Student: The target is the citrate lyase acyl carrier protein from Enterobacterales.

Target sequence: MTIKKGHAGTLESNDIMIFVEEKSSGFGIQIELSSIVEAQFGNAIRRTLAEEAVKAGFPDIYIKAVDKGALDCTIRARMETAIERAVSAALEER

Starting binder: QSKYGISARELEGYLFEAVKESARNKNMNDSEKRKLARHIVESGAKTMTKEQLRHLLEGVSDEVVDFLWEALRSLQ

Computed backbone of the complex, before any changes:
């Protein structure tokens, strides 16, 4: 079974490092977040990550993110890229 | 339509070029920079301040940043 995994981003200031792994049906969207602004913005960050997963068609996905103060646009760009890489890697294993 | 007559797609292009010029974002390839530009157009006015945009576009002239911000705000 080919596991779709991808990552994007860095641990630099104002960035977010995101790892994604596609999971089996019924798993749902599970997010492990570490953020320097988690108390104030953790729910918003989780919502942004989940929105990108749903938009990409991944209702069953594990997301690990380490946020160093990324803007919403940065979070979305990195998450979209992480998913794109996961899809590309899986296609290469055919 | 902004007050400058610039479409969202045109503004995305201008933002993409500014993101490429910026001293920030060195750890993004062009594909990621275009995704960043698209998300700025889609939600930037609601999710960032002008000063955050200026920081993201460090190295881009203040005149260009001012233009991009006003165009971004006017699409809303």
């Amino acid at each position: 079974m080919t596991i779709k995994k991808g990552h994007a981003g860095t641990l630099e200031s104002n960035d977010i490092m995101i790892f994604v792994e596609e999971k089996s049906s019924g798993f749902g969207i599970q997010i492990e977040l570490s953020s320097i602004v988690e108390a104030q913005f953790g729910n918003a960050i989780r919502r942004t990550l989940a929105e990108e997963a749903v938009k990409a068609g991944f209702p069953d996905i594990y997301i690990k993110a380490v946020d160093k103060g990324a803007l919403d646009c940065t979070i979305r760009a990195r998450m979209e890229t992480a998913i794109e890489r996961a899809v590309s890697a899986a296609l290469e294993e055919r | 339509q902004s007050k400058y007559g610039i479409s969202a797609r045109e503004l995305e292009g201008y933002l993409f070029e500014a993101v490429k010029e910026s001293a920030r974002n060195k750890n993004m390839n062009d594909s990621e920079k275009r995704k960043l530009a698209r998300h700025i157009v889609e939600s930037g006015a609601k999710t960032m301040t002008k000063e955050q945009l200026r920081h993201l576009l460090e190295g881009v002239s203040d005149e260009v940043v001012d233009f991009l911000w006003e165009a971004l705000r006017s699409l809303q």

Tutor: All the structures and binding outcomes here are computed predictions, and none has been measured.

Student: What does M28F+K35L+I40V+S43I do to the binder?

Tutor: Predicted binding is much weaker. In the starting design, M28 rests against the target's R78 and loop residue S43 hydrogen-bonds to its D72. On binder helix 2, I40 touches the target's C73, while K35 lies against A77 and E80 and forms a salt bridge with E84. Leucine cannot keep that bridge, nor isoleucine that hydrogen bond. These are plausible costs, but the mutant has no reliable placement on the target, and no single mutation can be blamed.

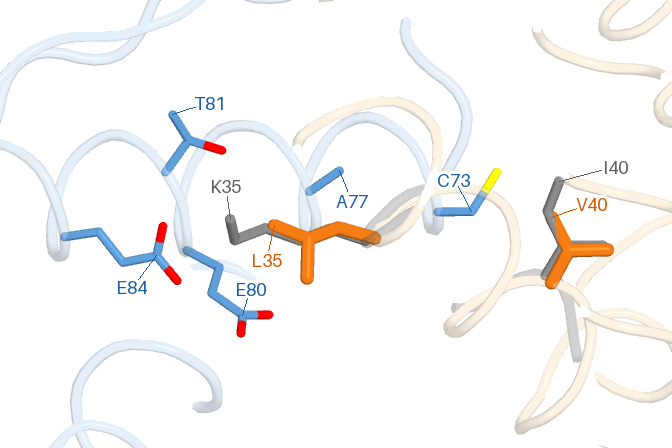
K35L and I40V near target residues C73, A77, E80 and E84, with old side chains gray, new ones orange and target residues blue. Throughout, dashed lines are the polar contacts of just the one model drawn; the text goes by what most predictions agree on, which may be fewer bonds.

Student: And E32D+K35S+S43R+Q52M?

Tutor: This is expected to hurt badly, and the binding mode becomes uncertain. The binder's E32, on helix 2, normally forms salt bridges with the target's R78 and R85, and its Q52, on helix 3, touches the target's L71. Aspartate keeps the charge of E32 with less reach, while serine at 35 gives up the charge that pairs with E84. Either could matter, as could the other mutations.

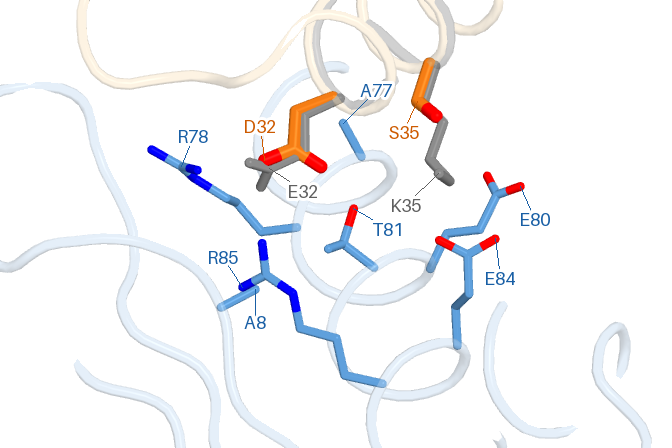
E32D and K35S laid onto the earlier design's pose, near target residues R78, E80, E84 and R85.

Student: What about I6V+E12R+K26R+N29T?

Tutor: Computed binding goes up, and this becomes the parent sequence. Binder positions 6, 12 and 26 make no consistent target contact before or after, and loop position 29 only grazes the target's R85 either way. The hydrogen bond from the binder's S43 to D72 even disappears, so it seems dispensable. The contacts do not explain the gain.

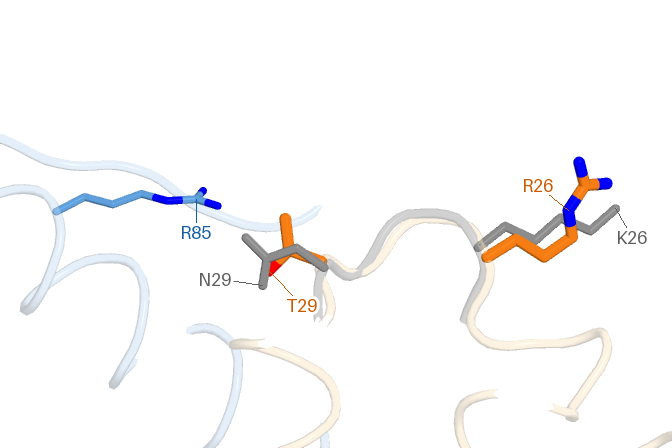
N29T and K26R, with target residue R85.

Student: How does E42K fare on that parent?

Tutor: It is predicted to be harmless, with no real gain, so the parent sequence stays. E42, on binder helix 2, has no lasting target contact. The lysine brings a positive charge near the target's K55, but any repulsion seems too small to matter.

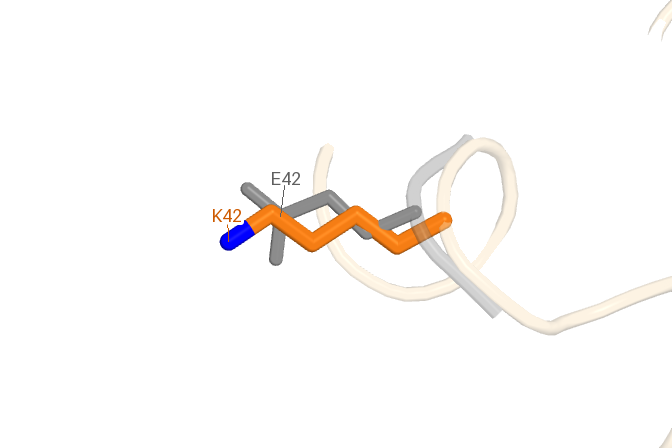
E42K, with no target residue close enough to draw.

Student: What happens with L36Y+R38Q+H39L+L56H?

Tutor: It is expected to reduce affinity sharply, leaving no dependable model of the complex. In the parent, binder L36 touches the target's C73, R38 forms a salt bridge with E80, and H39 lies across C73, R76 and A77 while hydrogen-bonding to E80. Binder L56, on helix 3, touches L71. The mutations remove a charge and a hydrogen-bond donor facing E80 and put larger or more polar groups at hydrophobic contacts, so several causes are possible.

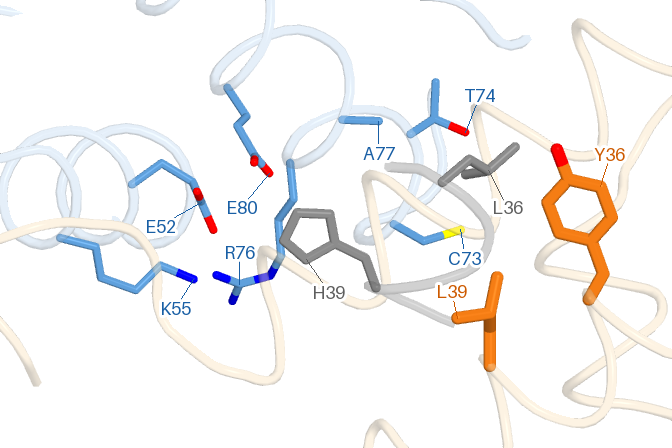
H39L and L36Y laid onto the earlier design's pose, near target residues C73, R76, A77 and E80.

Student: And E32M by itself?

Tutor: Predicted binding is weaker. The binder's glutamate pairs with the target's R78 and R85 and touches T81. Methionine settles against A77 and R78 but cannot form salt bridges, and binder N27 also loses its contact with the target's T10. I infer that hydrophobic contact is an incomplete substitute for negative charge beside these arginines.

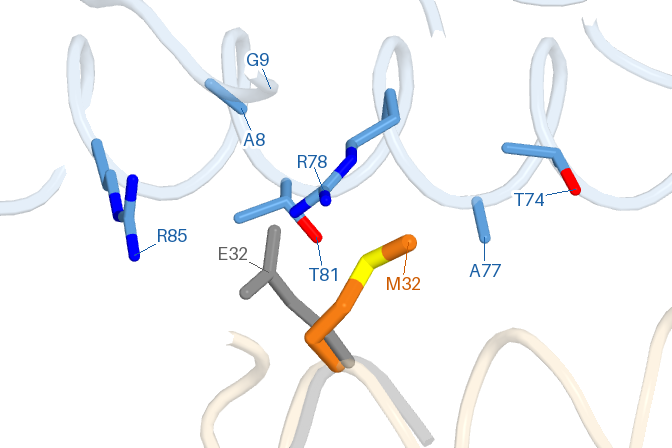
E32M near target residues A77, R78, T81 and R85.

Student: What does the neighboring S31F do?

Tutor: It is predicted to be harmful. The serine, on binder helix 2, only brushes the target's E84, and phenylalanine finds no regular contact at all. An exposed aromatic ring may be a liability, but the contacts offer no clear explanation.

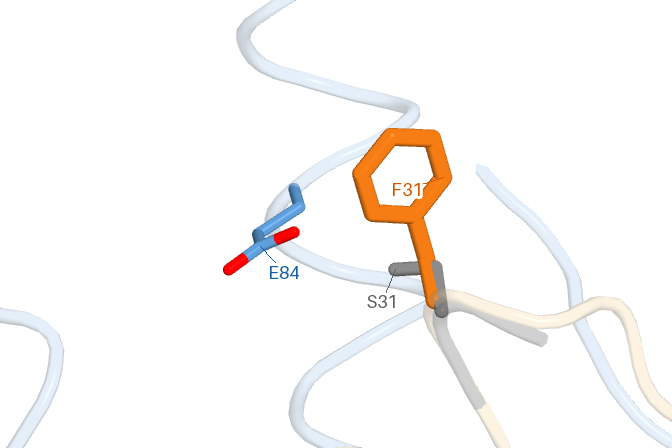
S31F with target residue E84.

Student: How about M28S+K35H+H39F+L56M?

Tutor: Computed binding drops steeply, and the binder's placement is unreliable. Serine offers less surface than M28 to the target's R78. Histidine is shorter than K35 and mostly uncharged, making it a poor partner for E84. Phenylalanine keeps a ring at 39 but cannot hydrogen-bond to E80. These effects, and the change beside the target's L71, cannot be separated.

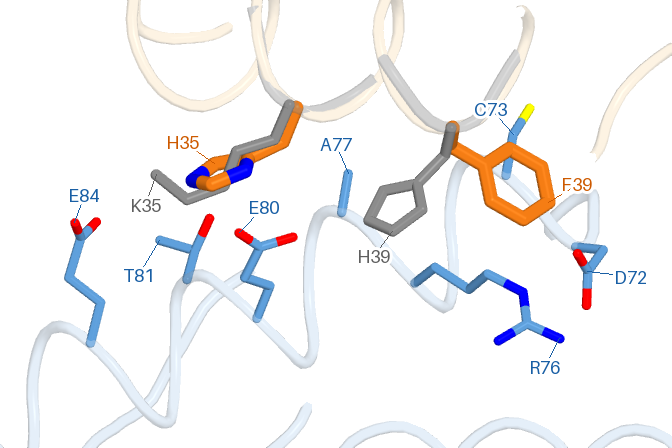
H39F and K35H laid onto the earlier design's pose, near target residues C73, R76, E80 and E84.

Student: And E32S+L36A+R38Q+H55M?

Tutor: Predicted binding is far weaker, with no trustworthy pose. The binder loses the charges that pair with the target's R78, R85 and E80, and alanine offers C73 less surface than leucine does. H55, on binder helix 3, only skims the target's N14 in the parent, so the helix 2 mutations are the likelier causes.

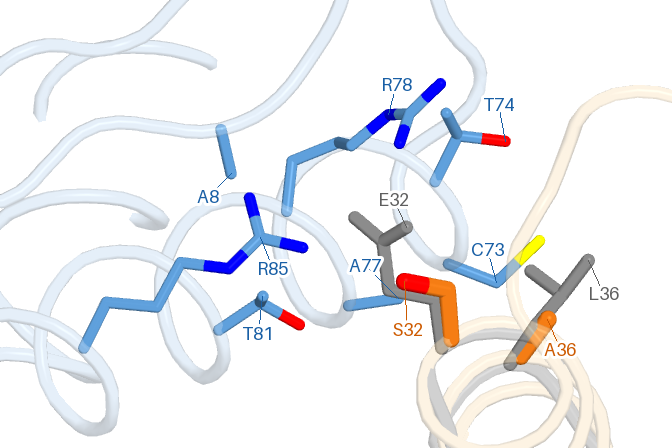
E32S and L36A laid onto the earlier design's pose, near target residues C73, R78 and R85.

Student: What comes of L36M+R38M+Q52H+L56F?

Tutor: This is expected to hurt a great deal, and no clear binding mode emerges. Methionine keeps binder position 36 hydrophobic, but at 38 it cannot form the salt bridge to the target's E80. Rings at 52 and 56 also reshape the binder surface that meets L71. Lost charge and altered fit are both candidates.

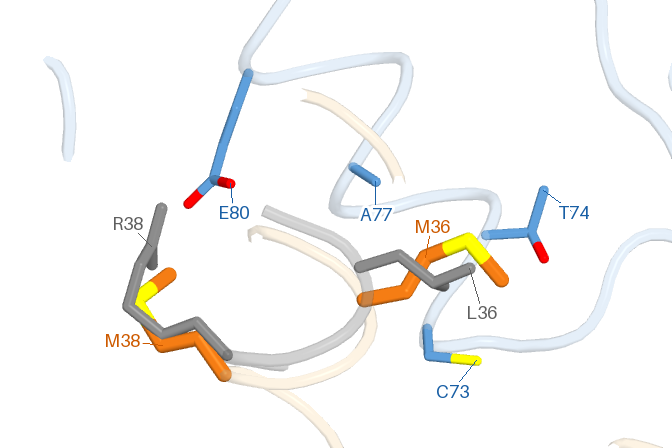
L36M and R38M near target residues C73, T74, A77 and E80.

Student: What about E32R+L36R+Q52F+L56F?

Tutor: It is expected to reduce affinity greatly, and the model of the complex is too uncertain to read. In the parent's arrangement, arginine at binder position 32 would face the target's R78 and R85, replacing attraction with repulsion. Arginine at 36 would put a charge against C73, and the phenylalanines might crowd L71.

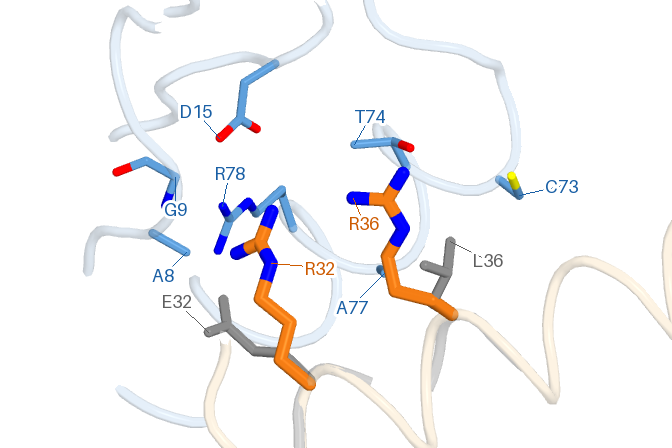
E32R and L36R laid onto the earlier design's pose, near target residues D15, C73 and R78.

Student: What does E32A do alone?

Tutor: Computed binding falls a long way, and this one mutation is enough to leave the pose in doubt. Alanine has neither the charge to pair with the target's R78 and R85 nor the length to fill the space beside them. Since methionine costs less, both charge and reach probably count here.

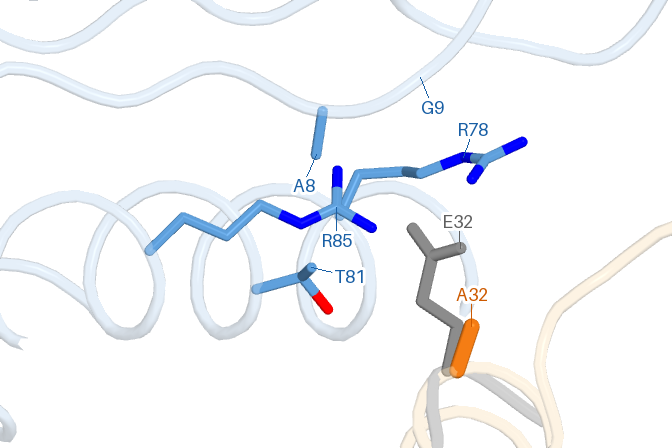
E32A laid onto the earlier design's pose, near target residues R78, T81 and R85.

Student: And H39Q?

Tutor: It is predicted to be very harmful, with no convincing placement of the binder. Glutamine can donate a hydrogen bond, but it lacks the flat ring that H39 sets against the target's C73, R76 and A77. That suggests the histidine's shape, and the way it presents its donor to E80, matter beyond simple polarity.

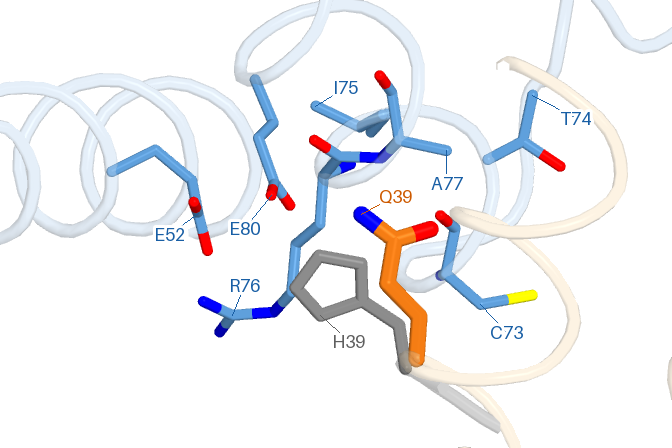
H39Q laid onto the earlier design's pose, near target residues C73, R76, A77 and E80.

Student: How does A23P turn out?

Tutor: It is expected to help, and it joins the parent sequence. Position 23 sits in a binder loop, where neither alanine nor proline makes sustained contact with the target. Proline restricts the backbone and might steady the stretch leading to the binder's N27 and M28, which meet the target's R78. That is an inference, since the contacts do not account for the improvement.

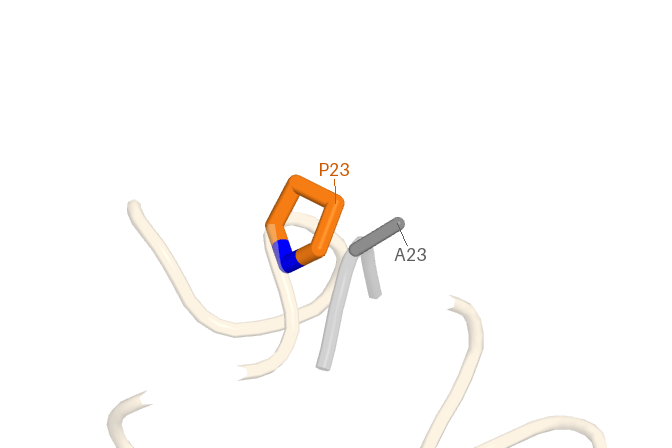
A23P, with no target residue near enough to show.

Student: What does L36M do on its own in this parent?

Tutor: Predicted binding is weaker, so the parent keeps its leucine. Methionine retains the contact with the target's C73 and also reaches T74. Nearby, binder E32 gains packing against R78 but loses its salt bridge to R85, and binder H39 loses contact with A77. The longer side chain may disturb its neighbors enough to outweigh what it adds.

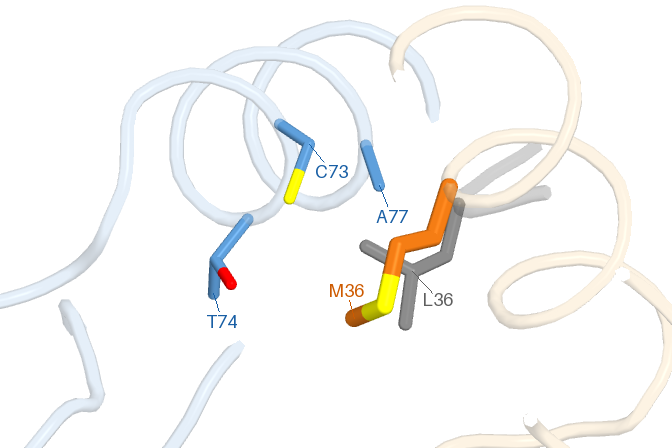
L36M near target residues C73, T74 and A77.

Student: And E21Q+L36M+D62S+V64Y?

Tutor: Together they are expected to enhance affinity, and all four are carried forward. M36 again touches the target's C73 and T74, with the same shifts at binder E32 and H39, and binder N27 loses its contact with T10. Position 21 on binder helix 1, and positions 62 and 64 on helix 4, have no persistent target contact before or after.

Because L36M alone is predicted to hurt, the gain appears to depend on one or more of those other mutations. They remove negative charge and add an aromatic side chain, which might affect the binder's fold or electrostatics, but the contacts do not reveal the cause.

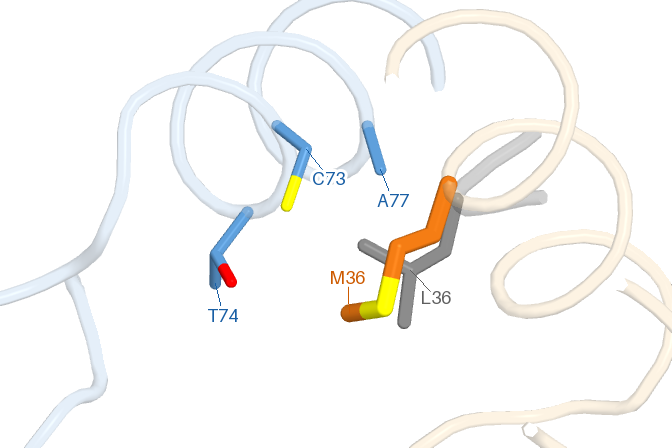
L36M in the combined design, near target residues C73, T74 and A77.

Student: Which design is best overall?

Tutor: That last one, which carries I6V+E12R+E21Q+A23P+K26R+N29T+L36M+D62S+V64Y. Its predicted binding is far stronger than the starting design's, and its interface is modelled with confidence.

Final sequence: QSKYGVSARELRGYLFEAVKQSPRNRNMTDSEKRKMARHIVESGAKTMTKEQLRHLLEGVSSEYVDFLWEALRSLQ

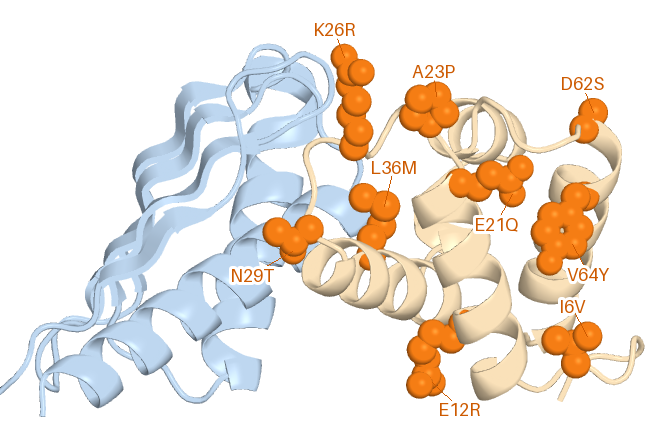
The whole final complex, with the target pale blue, the binder pale orange and the side chains that differ from the start as orange spheres.

Student: So what does this target want from a binder?

Tutor: The predictions favor a helix lying along the target's helix from C73 to E84. Single mutations give the clearest support to glutamate at binder position 32, pairing with the target's R78, and histidine at 39, resting on C73 and R76 and hydrogen-bonding to E80.

The best design also keeps positive side chains at 35 and 38, facing the target's E84 and E80, and hydrophobic ones at 36 and 40, against C73. Methionine at 36 is favored only alongside other mutations. At the edges, binder N27 hydrogen-bonds to the target's E12, D15 and R78, while M28 touches R78, T47 touches D72 and Q52 touches L71. Apart from position 36, none of these is tested alone.

The predictions argue against removing the charge at 32, swapping the ring at 39 for glutamine, putting phenylalanine at 31, or replacing several contact residues at once. They favor preserving this interface and varying positions outside it, as with proline at 23.